# Antibody Fv design against an SRPBCC family protein

The target is an SRPBCC family protein from a Chloroflexota bacterium.

Target sequence: MPLIERHIRIEAPIRQVWAVLADVPGQPRWMRDLVRVRLVGDGPLGVGSRAIGDVEMFGFSQSDPIEVIAFEPPYRYAIEHLGAFRGSGEFRLRSVDGEHATHIWWREELRPTAEAVPFAGGLFGLPGLGPLLERLAGLALRWIDPLFQPIFELVFRADLRRLKRLVETGQT

Starting Fv, with heavy (HC) and light (LC) chains each numbered sequentially: VH: EVQLVQSGAEVKKPGSSVKVSCKASGYPFTGNPLHWVRQAPGQSLEWIGYIFPEPVITDYNQKFKNRATLTVDNPTNTAYMELSSLRSEDTAFYYCVNKNIKEDYWGQGTLVTVSS VL: DIQLTQSPSTLSASVGDRVTITCRASESISYYGNNWLTWFQQKPGKAPKLLMYAGSKLGSGVPSRFSGSGSGTEFTLTISSLQPDDFATYYCQQENSRGISFGQGTKVEVK

Structure prediction before any mutation:
Amino acid sequence: MPLIERHIRIEAPIRQVWAVLADVPGQPRWMRDLVRVRLVGDGPLGVGSRAIGDVEMFGFSQSDPIEVIAFEPPYRYAIEHLGAFRGSGEFRLRSVDGEHATHIWWREELRPTAEAVPFAGGLFGLPGLGPLLERLAGLALRWIDPLFQPIFELVFRADLRRLKRLVETGQT
Amino acid sequence: EVQLVQSGAEVKKPGSSVKVSCKASGYPFTGNPLHWVRQAPGQSLEWIGYIFPEPVITDYNQKFKNRATLTVDNPTNTAYMELSSLRSEDTAFYYCVNKNIKEDYWGQGTLVTVSS
Amino acid sequence: DIQLTQSPSTLSASVGDRVTITCRASESISYYGNNWLTWFQQKPGKAPKLLMYAGSKLGSGVPSRFSGSGSGTEFTLTISSLQPDDFATYYCQQENSRGISFGQGTKVEVK
């Protein structure tokens, strides 16, 4: 089961970091593989809010419906993944160095379902195995689960570095 | 091969409702949103809304929010668009659309004619 | 809602002409490094066909005479040398966090 925990220090006050991080439709500015985020409904973001993130990796596209399960400005934002990958994602922020900098922990649990199997074939350089793995998903799923771990660790590390650059410089 | 096959043309009176079906094949129906778009004859395209089949998530263009209802029957890979309180201005081709980032698959369209 | 305005509404052209169609958005639809603008071609009695996505990328099977450019609020579709198959109506479309909208269309017709 892929579980990714990453952390980063950003040289900015917590409220500046929060304004960028919690701008959910704006997350594609720093999450490279997130192409767009579509909010459901017109209300303010909070617990129970839903969105659909469209992800593109290695030529494969996938929609990731999510639900907000915690929203505690400026400290905590958490979601549940409802689609081809299941589990939770969470950001926790705290002020450091007398509020001159911010520490972020980002934790993601991304457990694949059978619907993720075609992406496994593409991600691991095995084109043409996706359809076969779909037919065998009930048997193979728990064997391919840990193969996502190193890929997601690299992606999320890069995303946090882009968030840092965006907050600190206004550029990604 | 992705295919979206819609129900046939309908003629309706003002004030009634219409329900258009769209049967999907060739892709994982429950893992992808399905959009509904209409086009009045000689007019531009107009987005109605989308439905994500599982879990069910819908969102609507504000113009249609009080009159349109999107539903799915996941065992049959079929989506439905219902439009109530029909007016003559609702005369249009109604399309279901599987929208991907880099390509779209369109149903054949369903003509709904609203006339007295 | 983001409003998209295309110009011209109608364009008369001959085979071989360079054709340029403009789409203006009421607010920016570019994210840093990404554009949410799609171009469609539609012939009478047919559903629209995707031509360009992400502002400048060709759709599957689309000839290289089609190109797209622009960012922010202004985008263009260019046909470098118009062919007989290119007489059609063209639409721009945007997708953002709150929905989808379409331009009013540009009809390209025989001069």

All structures and effects on binding described here come from computation, not experiment.

Trial 1. With HC T58I in CDR-H2, binding is expected to stay level with the starting design, which remains the template (the best design so far). Threonine and isoleucine both only graze target V40, so the added hydrophobicity probably finds little to bury.

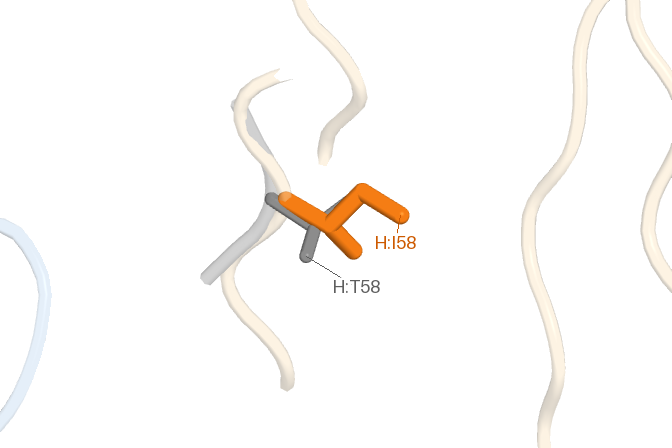
HC T58I, with the old side chain gray and the new one orange; target residues, blue in close-ups, are too distant to appear here. Only one of the repeated predictions is pictured each time, with dashes for its possible hydrogen bonds; the text goes by what most predictions agree on, which may be fewer bonds.

Trial 2. HC F52E is predicted to be strongly unfavorable and is dropped. In CDR-H2, HC F52 lies against target I52, S63 and P65, a largely nonpolar patch. The variant has no reliable docked position, plausibly because a carboxylate is costly to bury there and cannot replace the ring's packing.

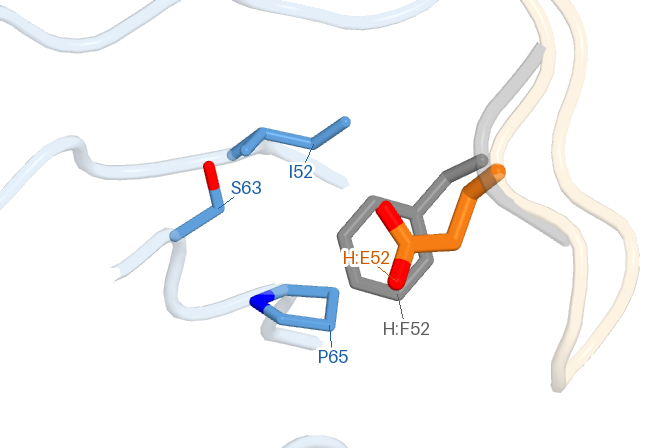
HC F52E, overlaid on the template's pose, with target I52, S63 and P65.

Trial 3. With HC P33R, HC D59S, LC Y31H and LC E95D introduced, predicted affinity falls sharply, and the template stands. LC E95 in CDR-L3 forms salt bridges with target R36 and R38, while the other mutated residues only skim the target. A shorter acid may not reach those arginines, and HC R33 may repel them, but the variant cannot be placed with confidence and no mutation is isolated.

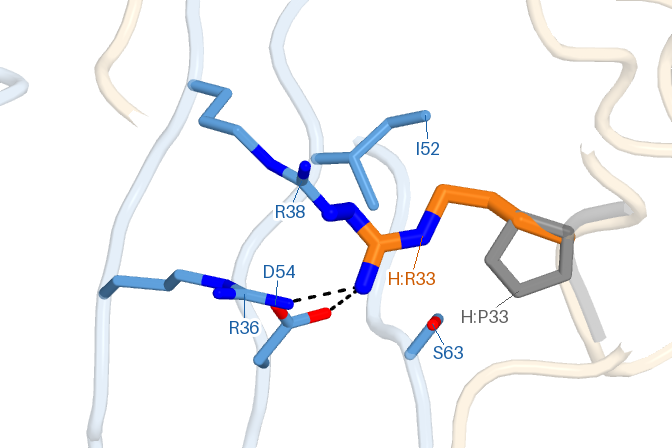
HC P33R with target R36, R38, I52, D54 and S63.

Trial 4. LC S97P is predicted to enhance affinity and enters the template. The CDR-L3 serine rests on target P25 and makes a backbone-to-backbone hydrogen bond with target L39. Proline keeps both and also packs on L39, while HC D59 settles against target V40. The ring probably helps by adding nonpolar surface and stiffening the loop.

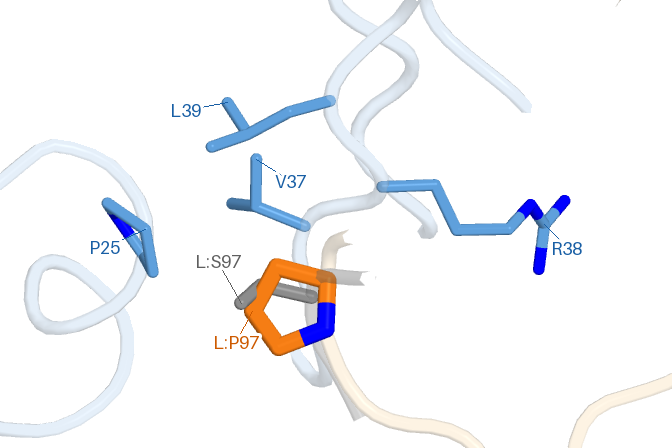
LC S97P with target P25, V37, R38 and L39.

Trial 5. Once HC H35G, HC F52N, LC E95M and LC P97Y are combined, binding is expected to decrease greatly, so none is kept. The set removes the HC F52 ring, the LC E95 charge that pairs with target R36, and the proline against target P25 and L39. HC H35 has only marginal contact with target R38. No dependable complex emerges, and any of these losses could contribute.

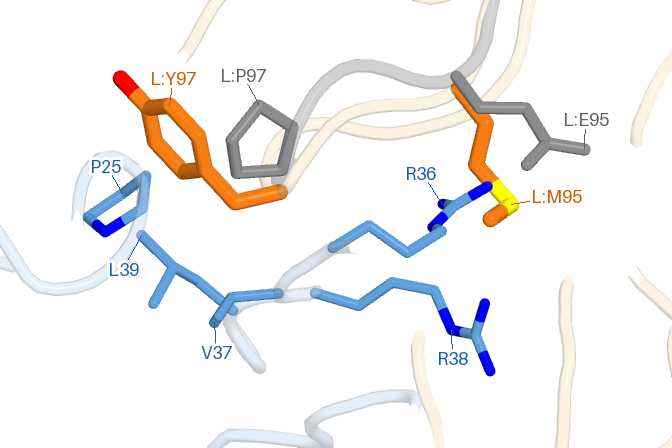
LC P97Y and LC E95M, overlaid on the template's pose, with target P25 and R36 to L39.

Trial 6. LC W36Y has no appreciable predicted effect, and the template keeps tryptophan. Either ring at this CDR-L1 position packs against target R36. Arginine sits well on aromatic faces, and the smaller one seems sufficient.

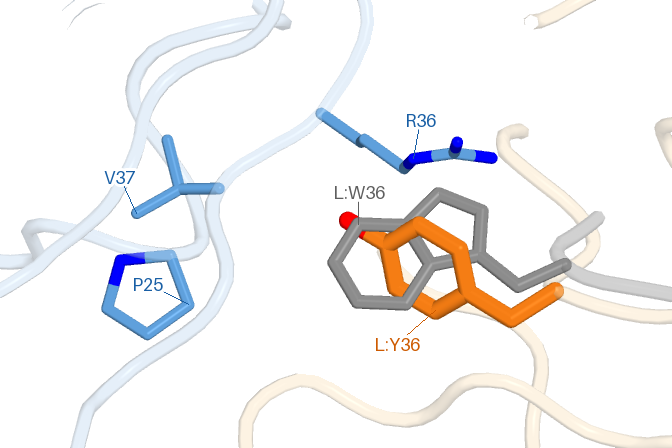
LC W36Y with target P25, R36 and V37.

Trial 7. With HC E54D introduced, predicted affinity holds steady and the template is unchanged. The CDR-H2 glutamate brushes target L82, whereas aspartate lies near the like charge of target E115. Elsewhere, LC Y32 gains packing on target P28 and LC I100 on target R38. These shifts may offset one another or simply matter little.

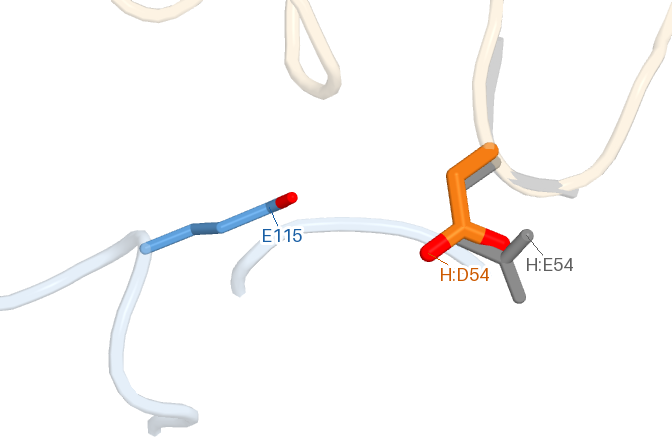
HC E54D with target E115.

Trial 8. HC Y50R is predicted to reduce affinity severely and is discarded. The CDR-H2 tyrosine packs on target I52, close to target R38, and the variant has no trustworthy binding position. Trading a flat ring for a positive charge likely both spoils the packing and repels that arginine.

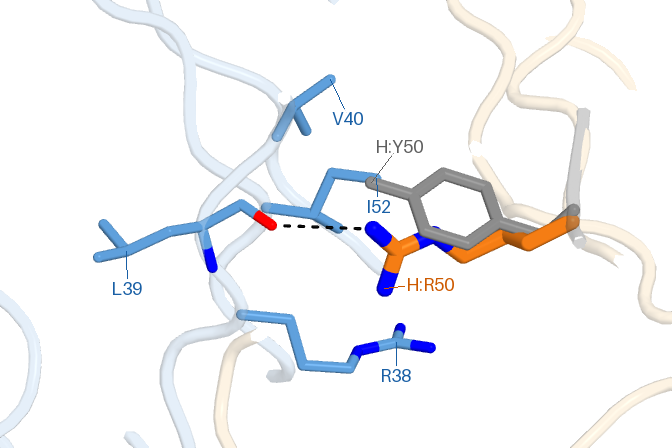
HC Y50R with target R38, L39, V40 and I52.

Trial 9. With HC F52I, binding is expected to drop far below that of the template, which is retained. Isoleucine still reaches target I52 and P65 but loses S63. Farther away, HC D59 loses a hydrogen bond to the target G41 backbone, and LC R98 comes off target D42. Together with HC F52E, this suggests that the site needs phenylalanine's size and flat shape as well as its hydrophobicity.

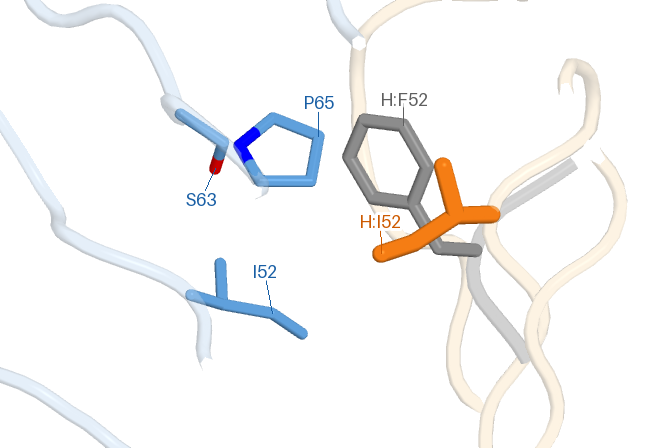
HC F52I with target I52, S63 and P65.

Trial 10. HC D59H is favorable in the prediction and joins the template. The CDR-H2 aspartate packs on target V40 and hydrogen-bonds to the target G41 backbone. Histidine does both and also lies against G41, although HC I101 loses contact with target E56. A ring may cover this exposed stretch of backbone better, and removing a negative charge near target D42 could also help.

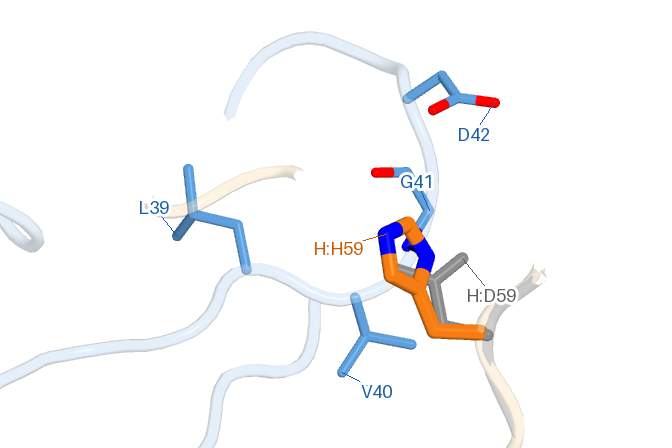
HC D59H with target L39, V40, G41 and D42.

Trial 11. With HC Y50F, HC P55N, HC I101N and LC R98N introduced, modelled affinity falls steeply, and the set is dropped. In the template, HC Y50 packs on target R38 and I52, HC P55 on target L82, and HC I101 on target V35. LC R98 lies along target L39 and D42 and hydrogen-bonds to the backbone of G41 and G43. Short, polar asparagines probably replace these contacts poorly, but the variant's placement is uncertain and the mutations cannot be separated.

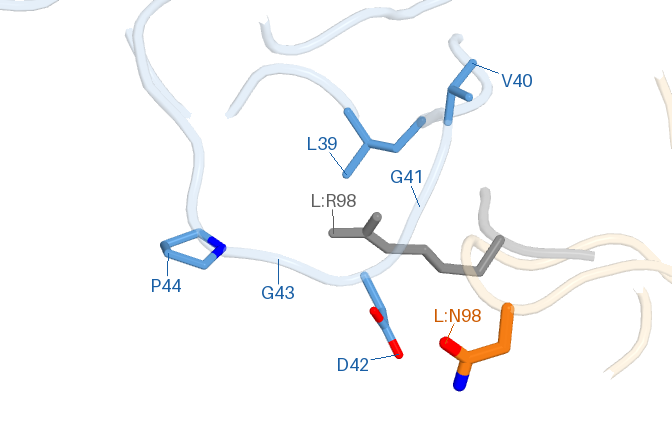
LC R98N with target L39 through P44.

Trial 12. The variant with HC P28T, N32H, P33V and N100G is predicted to enhance affinity and becomes the template. In CDR-H1, HC H32 packs on target S61, where asparagine only grazed S63. HC V33 turns proline's light contact into packing on target R38 and I52, and HC T28 comes just within reach of target P118. Backbone hydrogen bonds appear from HC G31 to the target S63 backbone and from HC G100, in CDR-H3, to target R36.

In exchange, HC T30 loses its hydrogen bond to target E115, HC I57 leaves target R50, and HC H59 leaves target V40. A closer fit to the target's strands probably outweighs these losses, though the gain can be credited only to the whole set.

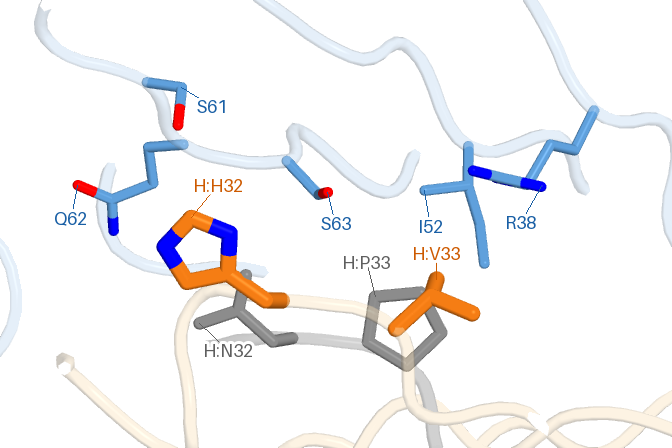
HC P33V and HC N32H with target R38, I52, S61, Q62 and S63.

Trial 13. With LC Y32L, binding is expected to match the template, which keeps tyrosine. That CDR-L1 residue hydrogen-bonds to target D23 and packs on D23, P25, G26 and R29. Leucine gives up D23 and P25 but adds target P28, while LC Y31 takes up packing and a backbone hydrogen bond at target P25. The backbone bond to target R36 passes from HC G100 to HC K99. Neighboring residues appear able to compensate.

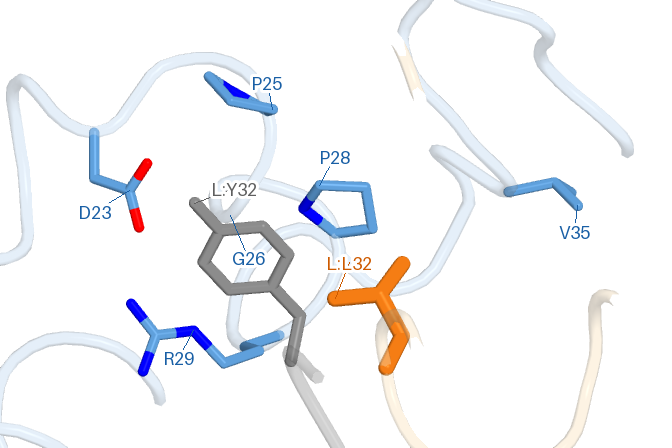
LC Y32L with target D23, P25, G26, P28, R29 and V35.

Trial 14. LC Y32S is predicted to make little difference and is not adopted. Serine replaces all of tyrosine's contacts with a hydrogen bond to the target P25 backbone. Since aromatic, aliphatic and small polar residues fare alike, the extensive packing here probably contributes little.

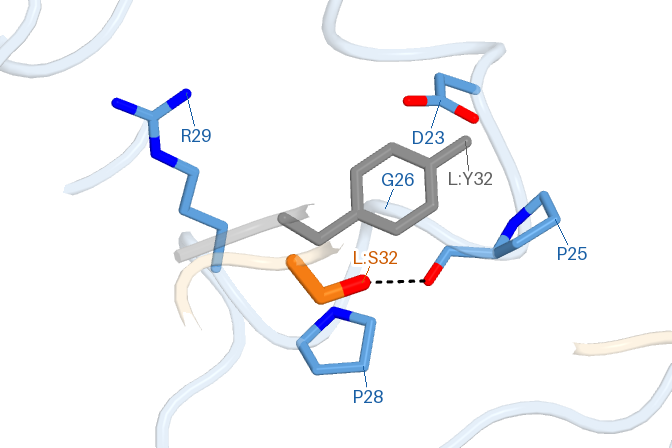
LC Y32S with target D23, P25, G26, P28 and R29.

Trial 15. With HC I101T introduced, predicted affinity is about unchanged, and isoleucine stays. It packs from CDR-H3 on target V35 and E56, whereas threonine hydrogen-bonds to E56, and HC G100 loses its bond to target R36. This mixed polar and nonpolar site seems to accept either kind of contact.

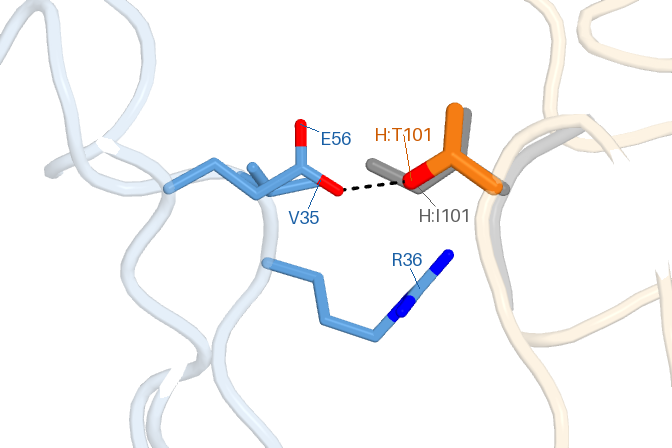
HC I101T with target V35, R36 and E56.

Trial 16. The combination of HC E54N, HC H59D, HC K99F and LC S56D is predicted to be affinity-neutral and is not carried forward. HC N54 hydrogen-bonds to target E115, which glutamate only approached. HC F99 makes a backbone hydrogen bond to target R36, which lysine merely grazed, and HC I57 gains packing on target I52 and P65. HC D59 keeps the bond to target G41 but loses the packing there, and LC position 56 stays clear of the target. The new contacts may balance the reversal of HC D59H.

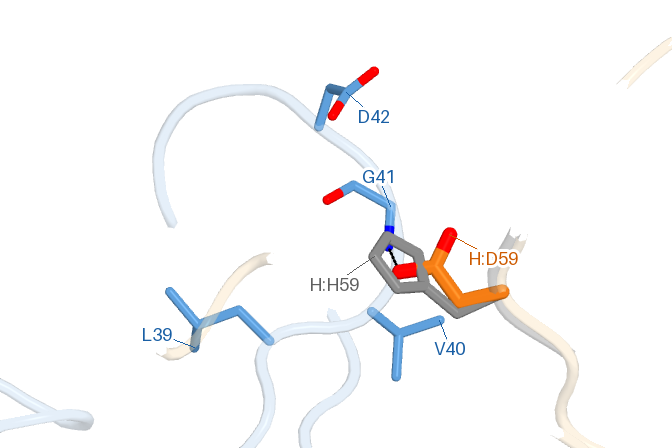
HC H59D with target L39, V40, G41 and D42.

Trial 17. Once HC E54A, HC T58S, HC I101K and LC E95R are combined, binding is expected to decrease greatly, and the template stands. HC E54 and T58 are peripheral, but HC I101 packs on target V35 and E56, and LC E95 pairs with target R36 and R38. Charge reversal facing those arginines is the likeliest cause, although it is not tested alone and the variant yields no credible complex.

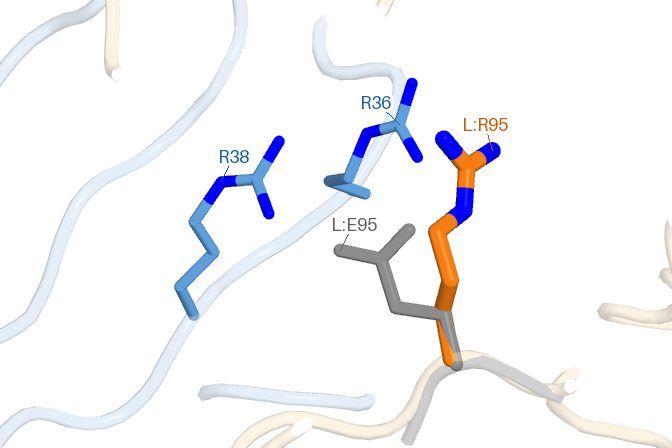
LC E95R, overlaid on the template's pose, with target R36 and R38.

The best design overall comes from trial 12 and carries HC P28T, N32H, P33V, D59H and N100G with LC S97P. It is predicted to bind far better than the start, with a confidently modelled interface.

Final sequence: VH: EVQLVQSGAEVKKPGSSVKVSCKASGYTFTGHVLHWVRQAPGQSLEWIGYIFPEPVITHYNQKFKNRATLTVDNPTNTAYMELSSLRSEDTAFYYCVNKGIKEDYWGQGTLVTVSS VL: DIQLTQSPSTLSASVGDRVTITCRASESISYYGNNWLTWFQQKPGKAPKLLMYAGSKLGSGVPSRFSGSGSGTEFTLTISSLQPDDFATYYCQQENPRGISFGQGTKVEVK

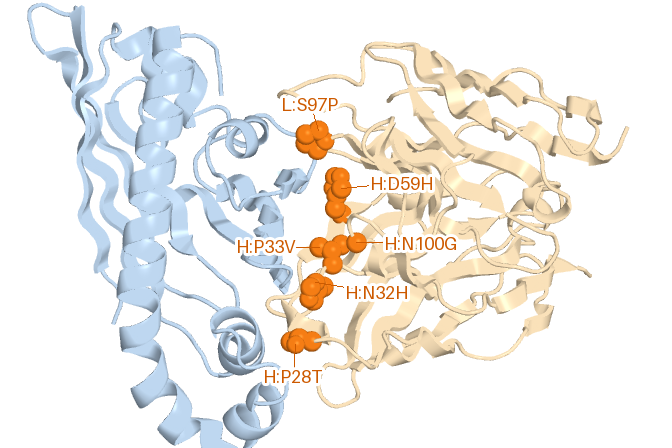
The final complex, with the target pale blue, the binder pale orange and side chains that differ from the start as orange spheres.

The predictions favor a binder that covers the target's strands with aromatic rings: HC F52 on target I52, S63 and P65, and HC Y50 on target R38 and I52. Beside them, they favor HC H32, V33 and G100, supported only as a group with HC T28. Along target L39 to G43, they favor packing combined with hydrogen bonds to the backbone, supplied by a rigid LC P97, the ring of HC H59 and the long LC R98. Target R36 and R38 appear to want an aromatic at LC 36 and glutamate at LC 95, although that glutamate is only ever replaced alongside other mutations.

HC 54, HC 58, HC 101 and LC 32 tolerate the single substitutions tried, with no predicted gain. The changes to avoid are a charged or smaller aliphatic residue at HC 52, arginine at HC 50 and, less certainly, any other positive charge facing target R36 and R38.